# Exploring a minibinder's interface with 1,4-dihydroxy-2-naphthoyl-CoA hydrolase

The starting design is an 83-residue minibinder that lays its first and third helices against strands and loops of its target, 1,4-dihydroxy-2-naphthoyl-CoA hydrolase. All structures and binding effects here are computed predictions, not measurements made at the bench.

Target sequence: MIWRREVNLEALNKMGADNMVEHVGIVFTRIDDNELEATMPVDNRTRQPFGLLHGGASVVLAETLGSVAGYLCTEGEQKIVGLEVNANHLRSAREGIVRGVCKAVHVGRRHQVWQIEISDEQGRLCCTSRLTTAVV

Starting design: SDGDGDVAVELMALMADFVQEMLDRSNDLTPEERAALEAIREEAAAIVREYDPNDPEAYPRVQALSDALDDVLSPIFDRRLNQ

Folding the sequences together gives this model.
Amino acid sequence: MIWRREVNLEALNKMGADNMVEHVGIVFTRIDDNELEATMPVDNRTRQPFGLLHGGASVVLAETLGSVAGYLCTEGEQKIVGLEVNANHLRSAREGIVRGVCKAVHVGRRHQVWQIEISDEQGRLCCTSRLTTAVV
Amino acid sequence: SDGDGDVAVELMALMADFVQEMLDRSNDLTPEERAALEAIREEAAAIVREYDPNDPEAYPRVQALSDALDDVLSPIFDRRLNQ
Repeated sequence: MIWRREVNLEALNKMGADNMVEHVGIVFTRIDDNELEATMPVDNRTRQPFGLLHGGASVVLAETLGSVAGYLCTEGEQKIVGLEVNANHLRSAREGIVRGVCKAVHVGRRHQVWQIEISDEQGRLCCTSRLTTAVV
Repeated sequence: SDGDGDVAVELMALMADFVQEMLDRSNDLTPEERAALEAIREEAAAIVREYDPNDPEAYPRVQALSDALDDVLSPIFDRRLNQ
């Protein structure tokens, strides 16, 4: 298990209350030894003007997953700041939900790298993202 | 069993892919940084091939490689942030 903080799904979702995470409807749904999972709706909160899931909303989901996962790998007063996020948008979503799964690529003392894959309800890959963070 | 062993192997495979992407796409690496990243990629691939959860040195080997990558990445990322 890569997590250094004690956490459960209720606590993770409480952390998202009253900010952008709640605003776009992100809900954490699973935490395993080295994975973090969340869902995000495809609706008027996250759609772009032509009715498809906004690519930027996918990036919000990816950054949220990677930043929370990165934070869970820290201790005490350490914080996580994002350095770089990239994303490849591979498939549109028009309705329902998307599911993001975050996996560690590297969990270092000073830097971390996270891979996030976002899929539709049929399990088809919609977006792949990589987040680099610094521990401060 | 080897659920923890399967996770370690998956992490090393992902690390090797990430390092290869850095080597392919970066134009700001010193020769020393490039050589270190190549060695890390090779060691990560070797760990994937050779991993034995019953070997008491298996986890220390993974940890040592993770530490080595962090040491290489830190000056690279620090330099990129200060451009």

On binder helix 1, Val7 rests against target Asn34, Leu11 against target Ala104, and Phe18 against target Val105, Val113 and Arg130. Binder Glu10 and Glu21 form salt bridges with target Lys103 and Arg130, respectively.

On helix 3, binder Asp67, Asp70 and Asp71 face the positively charged target loop carrying Arg109 and Arg110. Farther along, binder Phe77 lies against target His111 and Thr132. All mutations below are in the binder.

## Trial 1: Asp70 to Tyr, Asp78 to Thr

Changing Asp70 to Tyr and Asp78 to Thr is expected to hurt. Asp70 hydrogen-bonds to target His106 and the backbone of target Arg109, Arg110 and His111, whereas Asp78 only grazes that last histidine. A bulky tyrosine probably cannot reproduce the carboxylate's network, though the variant cannot be placed reliably. The starting design stays.

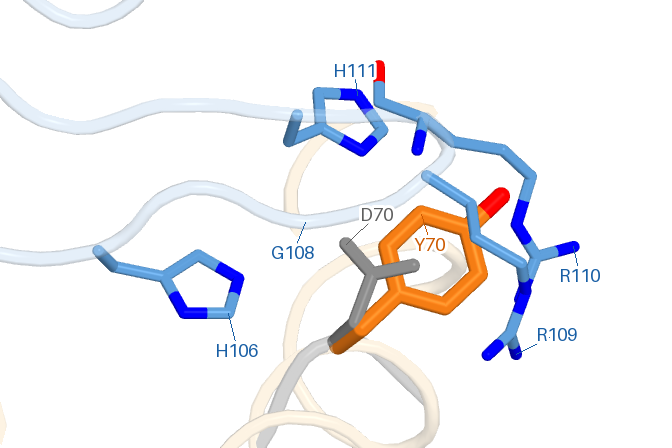
Asp70 to Tyr, overlaid on the earlier pose, with the old side chain gray, the new one orange, and target His106, Gly108, Arg109, Arg110 and His111 blue. The close-ups each come from a single predicted structure, whose polar contacts are dashed; a bond that most other predictions lack is treated as absent in the text.

## Trial 2: Leu11 to Ser, Glu21 to Arg

With Leu11 to Ser and Glu21 to Arg, the design is less likely to bind, by the model, and is dropped. Its pose is uncertain, but serine offers target Ala104 less nonpolar surface, and arginine would turn the attraction to target Arg130 into repulsion.

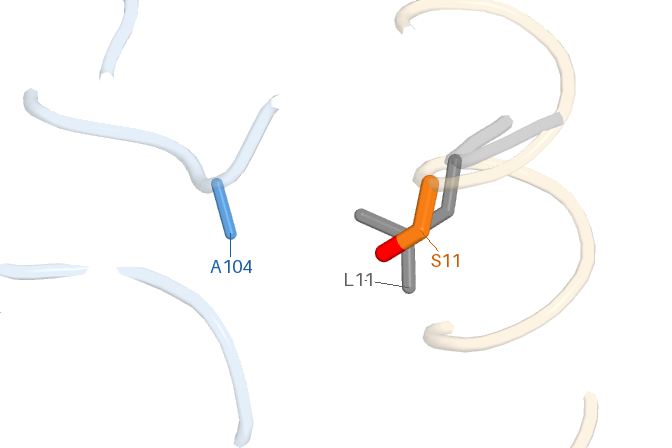
Leu11 to Ser beside target Ala104.

## Trial 3: Phe18 to Tyr, Asp78 to Glu

Phe18 to Tyr with Asp78 to Glu is expected to help greatly, and this becomes the running best. Tyrosine keeps the ring's packing against target Val105, Val113 and Arg130, and its hydroxyl may suit this partly polar patch. Glu78 has no lasting contact where Asp78 brushed target His111, and binder Glu10 gains packing against target Lys103. These modest shifts do not explain so large a gain, and neither mutation can be credited alone.

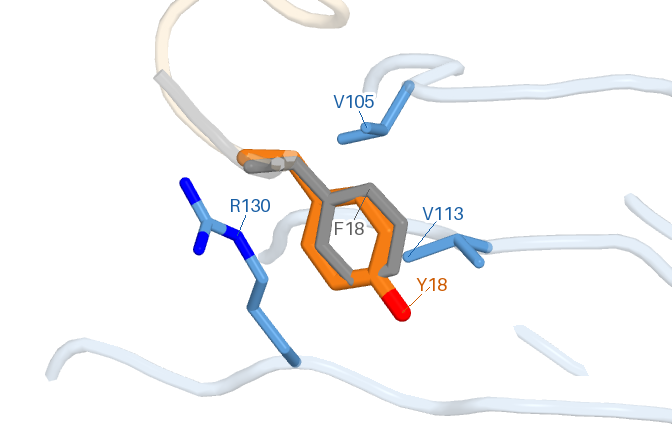
Phe18 to Tyr among target Val105, Val113 and Arg130.

## Trial 4: Val7 to Asp, Met15 to Gln

Val7 to Asp and Met15 to Gln are expected to make little difference, so neither is kept. Asp7 only skims target Asn34, where valine packed. Gln15 presses against target Val105 and hydrogen-bonds to its backbone, where methionine hardly reached, but binder Leu11 and Leu14 lose packing on target Ala104 and Val105, respectively. Gains and losses may cancel.

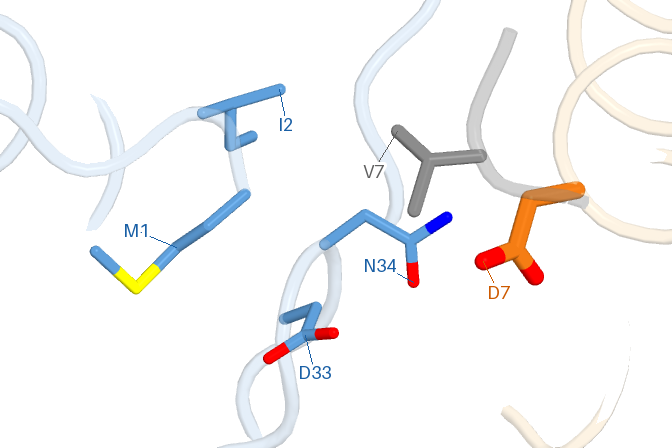
Val7 to Asp near target Met1, Ile2, Asp33 and Asn34.

## Trial 5: Val7 to Ala, Met15 to Leu

By the model, Val7 to Ala plus Met15 to Leu makes binding far less likely. Alanine gives up most of valine's contact with target Asn34, and Leu15, like methionine, merely grazes target Val105. Lost packing with nothing in return may contribute.

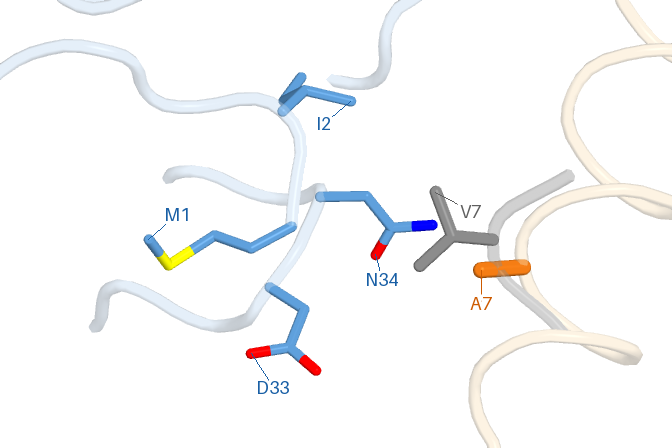
Val7 to Ala near target Met1, Ile2, Asp33 and Asn34.

## Trial 6: Val7 to Leu, Glu21 to Ile

Combining Val7 to Leu with Glu21 to Ile is expected to hurt badly. No dependable pose emerges. Isoleucine cannot keep the salt bridge to target Arg130, and leucine may fit against target Asn34 less comfortably than valine.

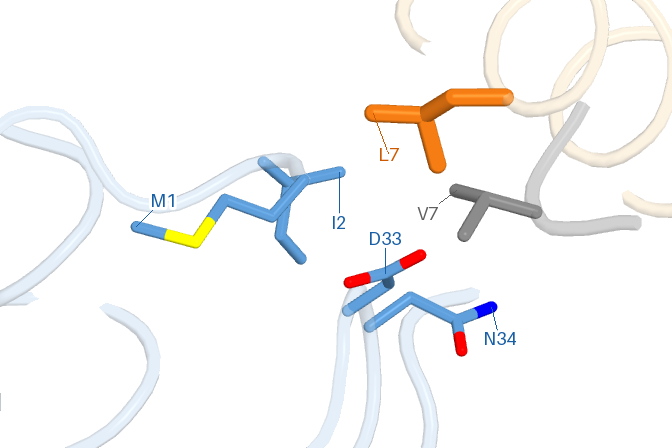
Val7 to Leu near target Met1, Ile2, Asp33 and Asn34.

## Trial 7: Val7 to Asp, Leu14 to Thr

Val7 to Asp and Leu14 to Thr leave the design much less likely to bind, by the model. Asp7 trades packing on target Asn34 for a hydrogen bond but sits near the like charge of target Asp33. Leu14 spans target Lys103 and Val105, while the shorter threonine reaches only the valine. Asp7 is tolerated in trial 4, which casts suspicion on Thr14, although Gln15 may compensate there.

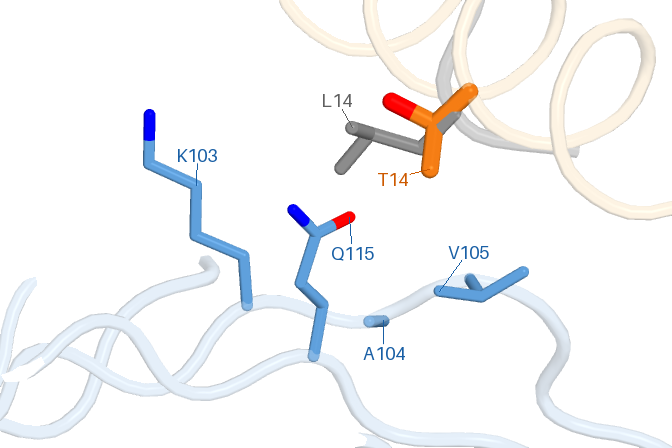
Leu14 to Thr with target Lys103, Ala104, Val105 and Gln115.

## Trial 8: Tyr18 to Ile, Asp67 to Glu

Tyr18 to Ile with Asp67 to Glu is expected to hurt severely. The variant's placement is unclear, but branched isoleucine probably cannot cover target Val105, Val113 and Arg130 as a flat ring does. Asp67 has only a faint contact with target Arg109 in the running best.

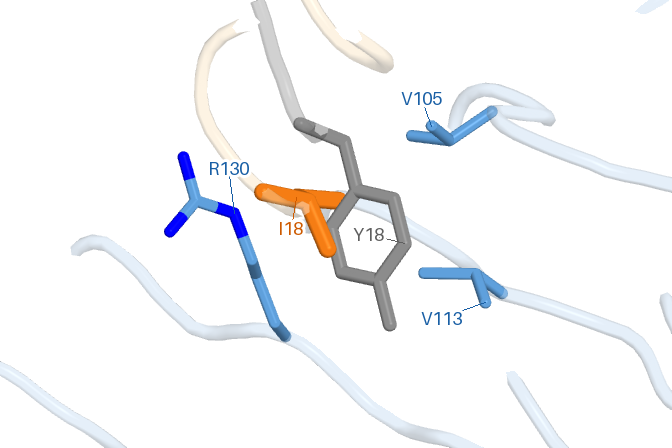
Tyr18 to Ile with target Val105, Val113 and Arg130.

## Trial 9: Leu14 to Thr, Tyr18 to Ile

The model finds binding far less likely after Leu14 to Thr and Tyr18 to Ile. Both shrink side chains that rest on target Val105, which plausibly loosens helix 1, though there is no trustworthy pose to confirm it.

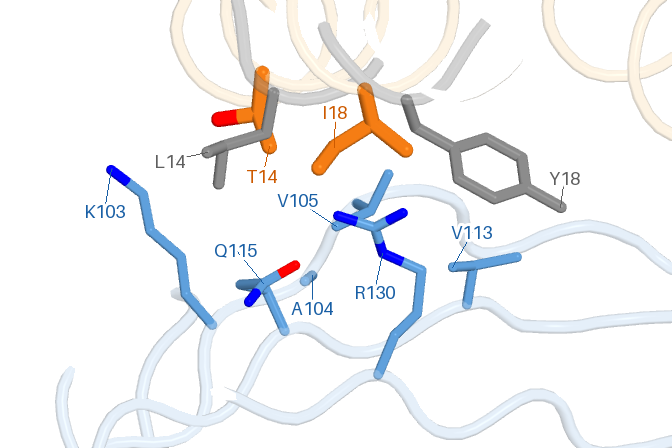
Tyr18 to Ile and Leu14 to Thr with target Lys103, Ala104, Val105, Val113, Gln115 and Arg130.

## Trial 10: Val7 to Asp, Glu10 to Tyr

Pairing Val7 to Asp with Glu10 to Tyr is expected to hurt greatly. Glu10 hydrogen-bonds to target Asn34 and pairs with target Lys103. Tyrosine lacks the charge for that pairing, and Asp7 puts an acid near target Asp33. Either could matter, as the model cannot settle on a pose.

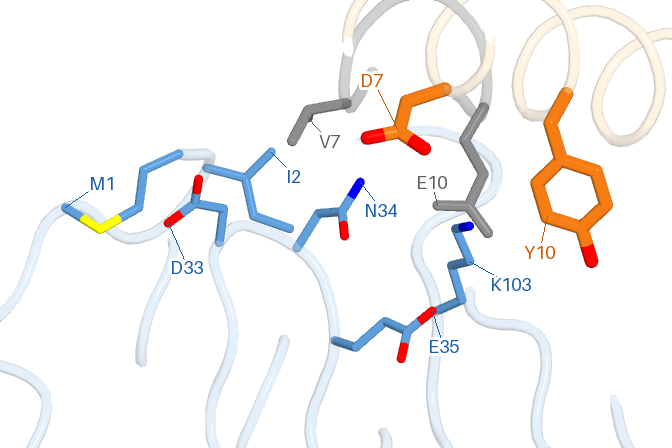
Glu10 to Tyr and Val7 to Asp with target Met1, Ile2, Asp33, Asn34, Glu35 and Lys103.

## Trial 11: Leu11 to Tyr, Phe77 to Trp

After Leu11 to Tyr and Phe77 to Trp, the design is about as likely to bind, by the model. Tyr11 keeps leucine's contacts with target Ala104 and Val105, adds target His106, and hydrogen-bonds to the backbone of target Val107. Trp77 retains target His111 and Thr132 while reaching target Leu83 and Glu84. Both sites seem to have room, but extra contacts bring no predicted benefit, and the trial 3 design remains the running best.

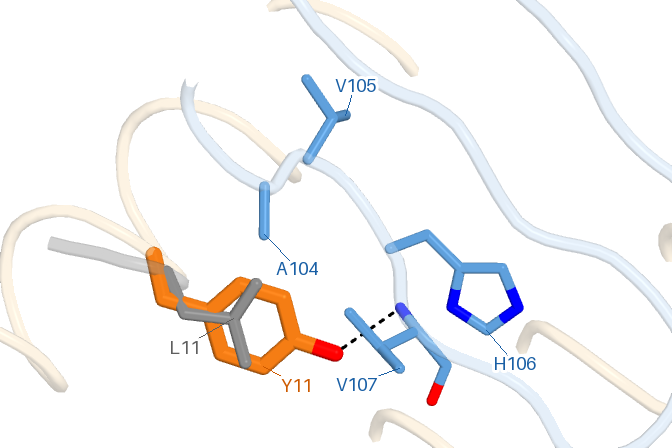
Leu11 to Tyr along target Ala104, Val105, His106 and Val107.

## Trial 12: Val7 to Leu, Leu69 to Val

Val7 to Leu together with Leu69 to Val is expected to hurt a great deal. The positions still pack against target Asn34 and His106, respectively. However, binder Glu10 loses its hydrogen bond to target Asn34, and binder Leu11 and Leu14 lose some packing. Helix 1 may be displaced, but contacts also form elsewhere, so the explanation is incomplete.

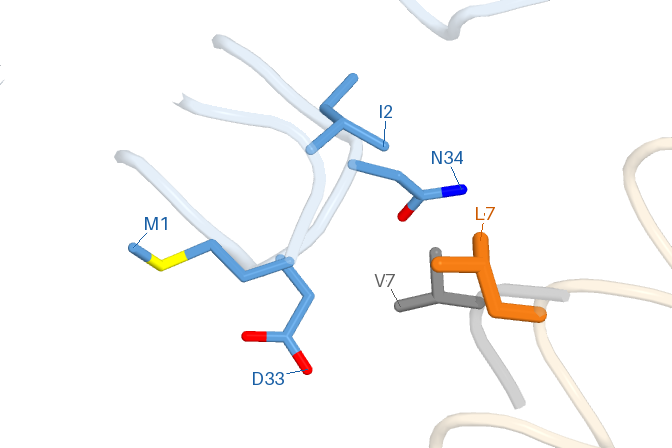
Val7 to Leu beside target Met1, Ile2, Asp33 and Asn34.

## Trial 13: Glu21 to Arg, Ser74 to Asp

With Glu21 to Arg and Ser74 to Asp, binding is much less likely, by the model. Asp74 exchanges serine's hydrogen bonds to target Arg110 and His111 for packing on both and a salt bridge to the arginine. Arg21 puts a positive charge beside target Arg130, formerly its salt-bridge partner. That repulsion may outweigh the new bridge, consistent with trial 2.

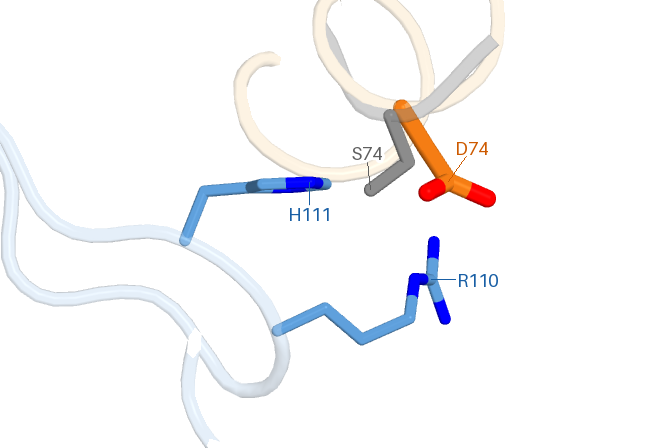
Ser74 to Asp beside target Arg110 and His111.

## Trial 14: Gly3 to Lys, Asp70 to Ala

Gly3 to Lys and Asp70 to Ala are expected to hurt heavily. Gly3, in a loop, scarcely meets target Asp33. Asp70 hydrogen-bonds to target His106 and nearby backbone and forms a salt bridge with target Arg110. Alanine can do neither, making it the likelier cause, though the pose is unresolved.

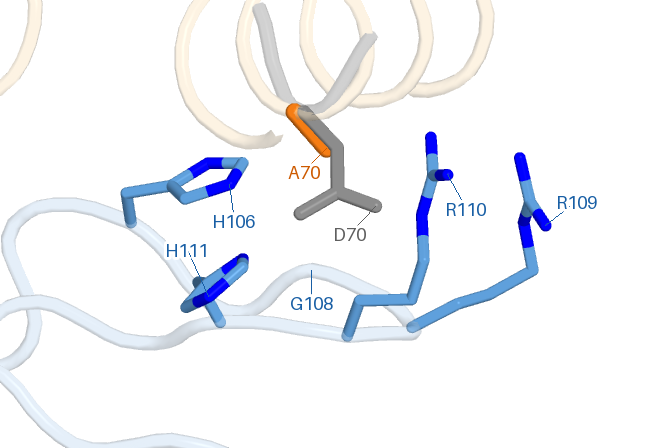
Asp70 to Ala, overlaid on the earlier pose, with target His106, Gly108, Arg109, Arg110 and His111.

## Trial 15: Leu11 to Met, Met12 to Arg

Leu11 to Met with Met12 to Arg is expected to help, and both join the running best. Met11 keeps leucine's packing on target Ala104 but not Val105, and position 12 has no stable target contact before or after. On helix 3, binder Asp70, Leu73 and Phe77 gain contacts with target Arg109, His111 and Leu83, respectively, while binder Ser74 and Phe77 lose theirs with target His111. The binder may settle differently, but the contacts give no clear cause.

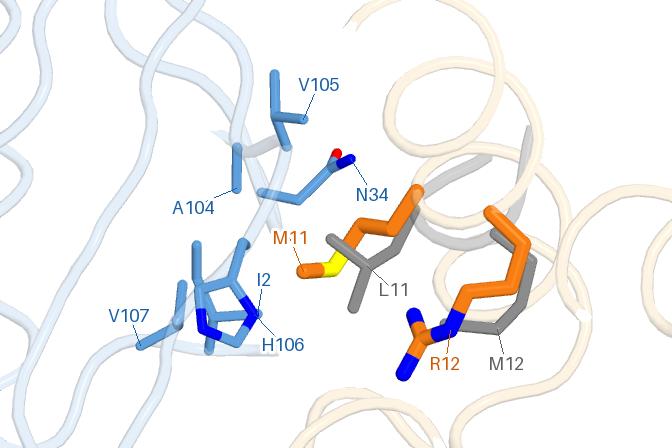
Leu11 to Met and Met12 to Arg with target Ile2, Asn34, Ala104, Val105, His106 and Val107.

## Trial 16: Glu10 to Ala, Leu14 to Tyr

By the model, Glu10 to Ala and Leu14 to Tyr make binding far less likely. Tyr14 preserves leucine's packing on target Lys103 and Val105 and adds a hydrogen bond to the lysine. Ala10 loses both the salt bridge to that lysine and the hydrogen bond to target Asn34, probably the greater change.

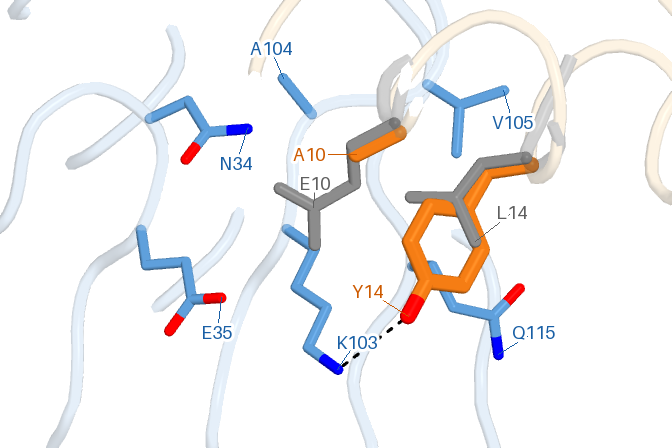
Leu14 to Tyr and Glu10 to Ala with target Asn34, Glu35, Lys103, Ala104, Val105 and Gln115.

## The final design

The overall best comes from trial 15 and carries Leu11 to Met, Met12 to Arg, Phe18 to Tyr and Asp78 to Glu. By the model, it is far more likely to bind than the start, and its interface is confidently predicted.

Final design: SDGDGDVAVEMRALMADYVQEMLDRSNDLTPEERAALEAIREEAAAIVREYDPNDPEAYPRVQALSDALDDVLSPIFERRLNQ

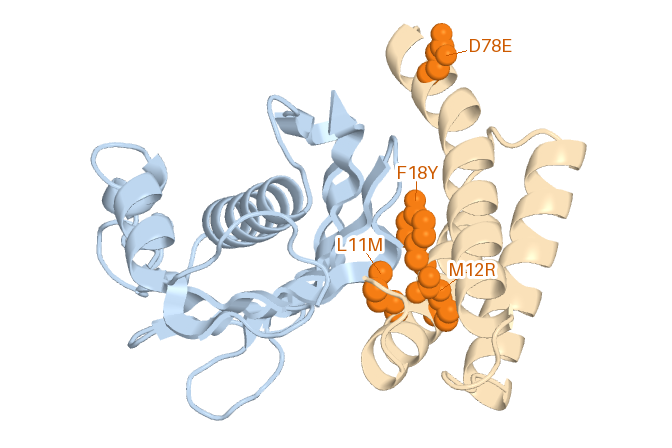
The final complex, with the target pale blue, the binder pale orange, and side chains that differ from the start as orange spheres.

## What this target wants

The predictions favor acids facing the target's positive charges: binder Glu10 at target Lys103, binder Glu21 at target Arg130, and binder Asp70 at the target's Arg110 loop. Every variant replacing one of these fares worse, although paired mutations leave individual roles inferred.

They also favor covering target Val105 with leucine at binder position 14 and an aromatic ring at 18, tyrosine in the best design. Binder positions 11 and 77 appear to accept large nonpolar or aromatic side chains, while Val7 and Leu69 are safest retained. Binder Arg12 and Glu78 accompany improvements without steady target contacts.

The predictions argue against shrinking the side chains over the target's strands, placing a positive charge opposite target Arg130, or giving up the salt bridges of binder positions 10, 21 and 70 for new contacts elsewhere.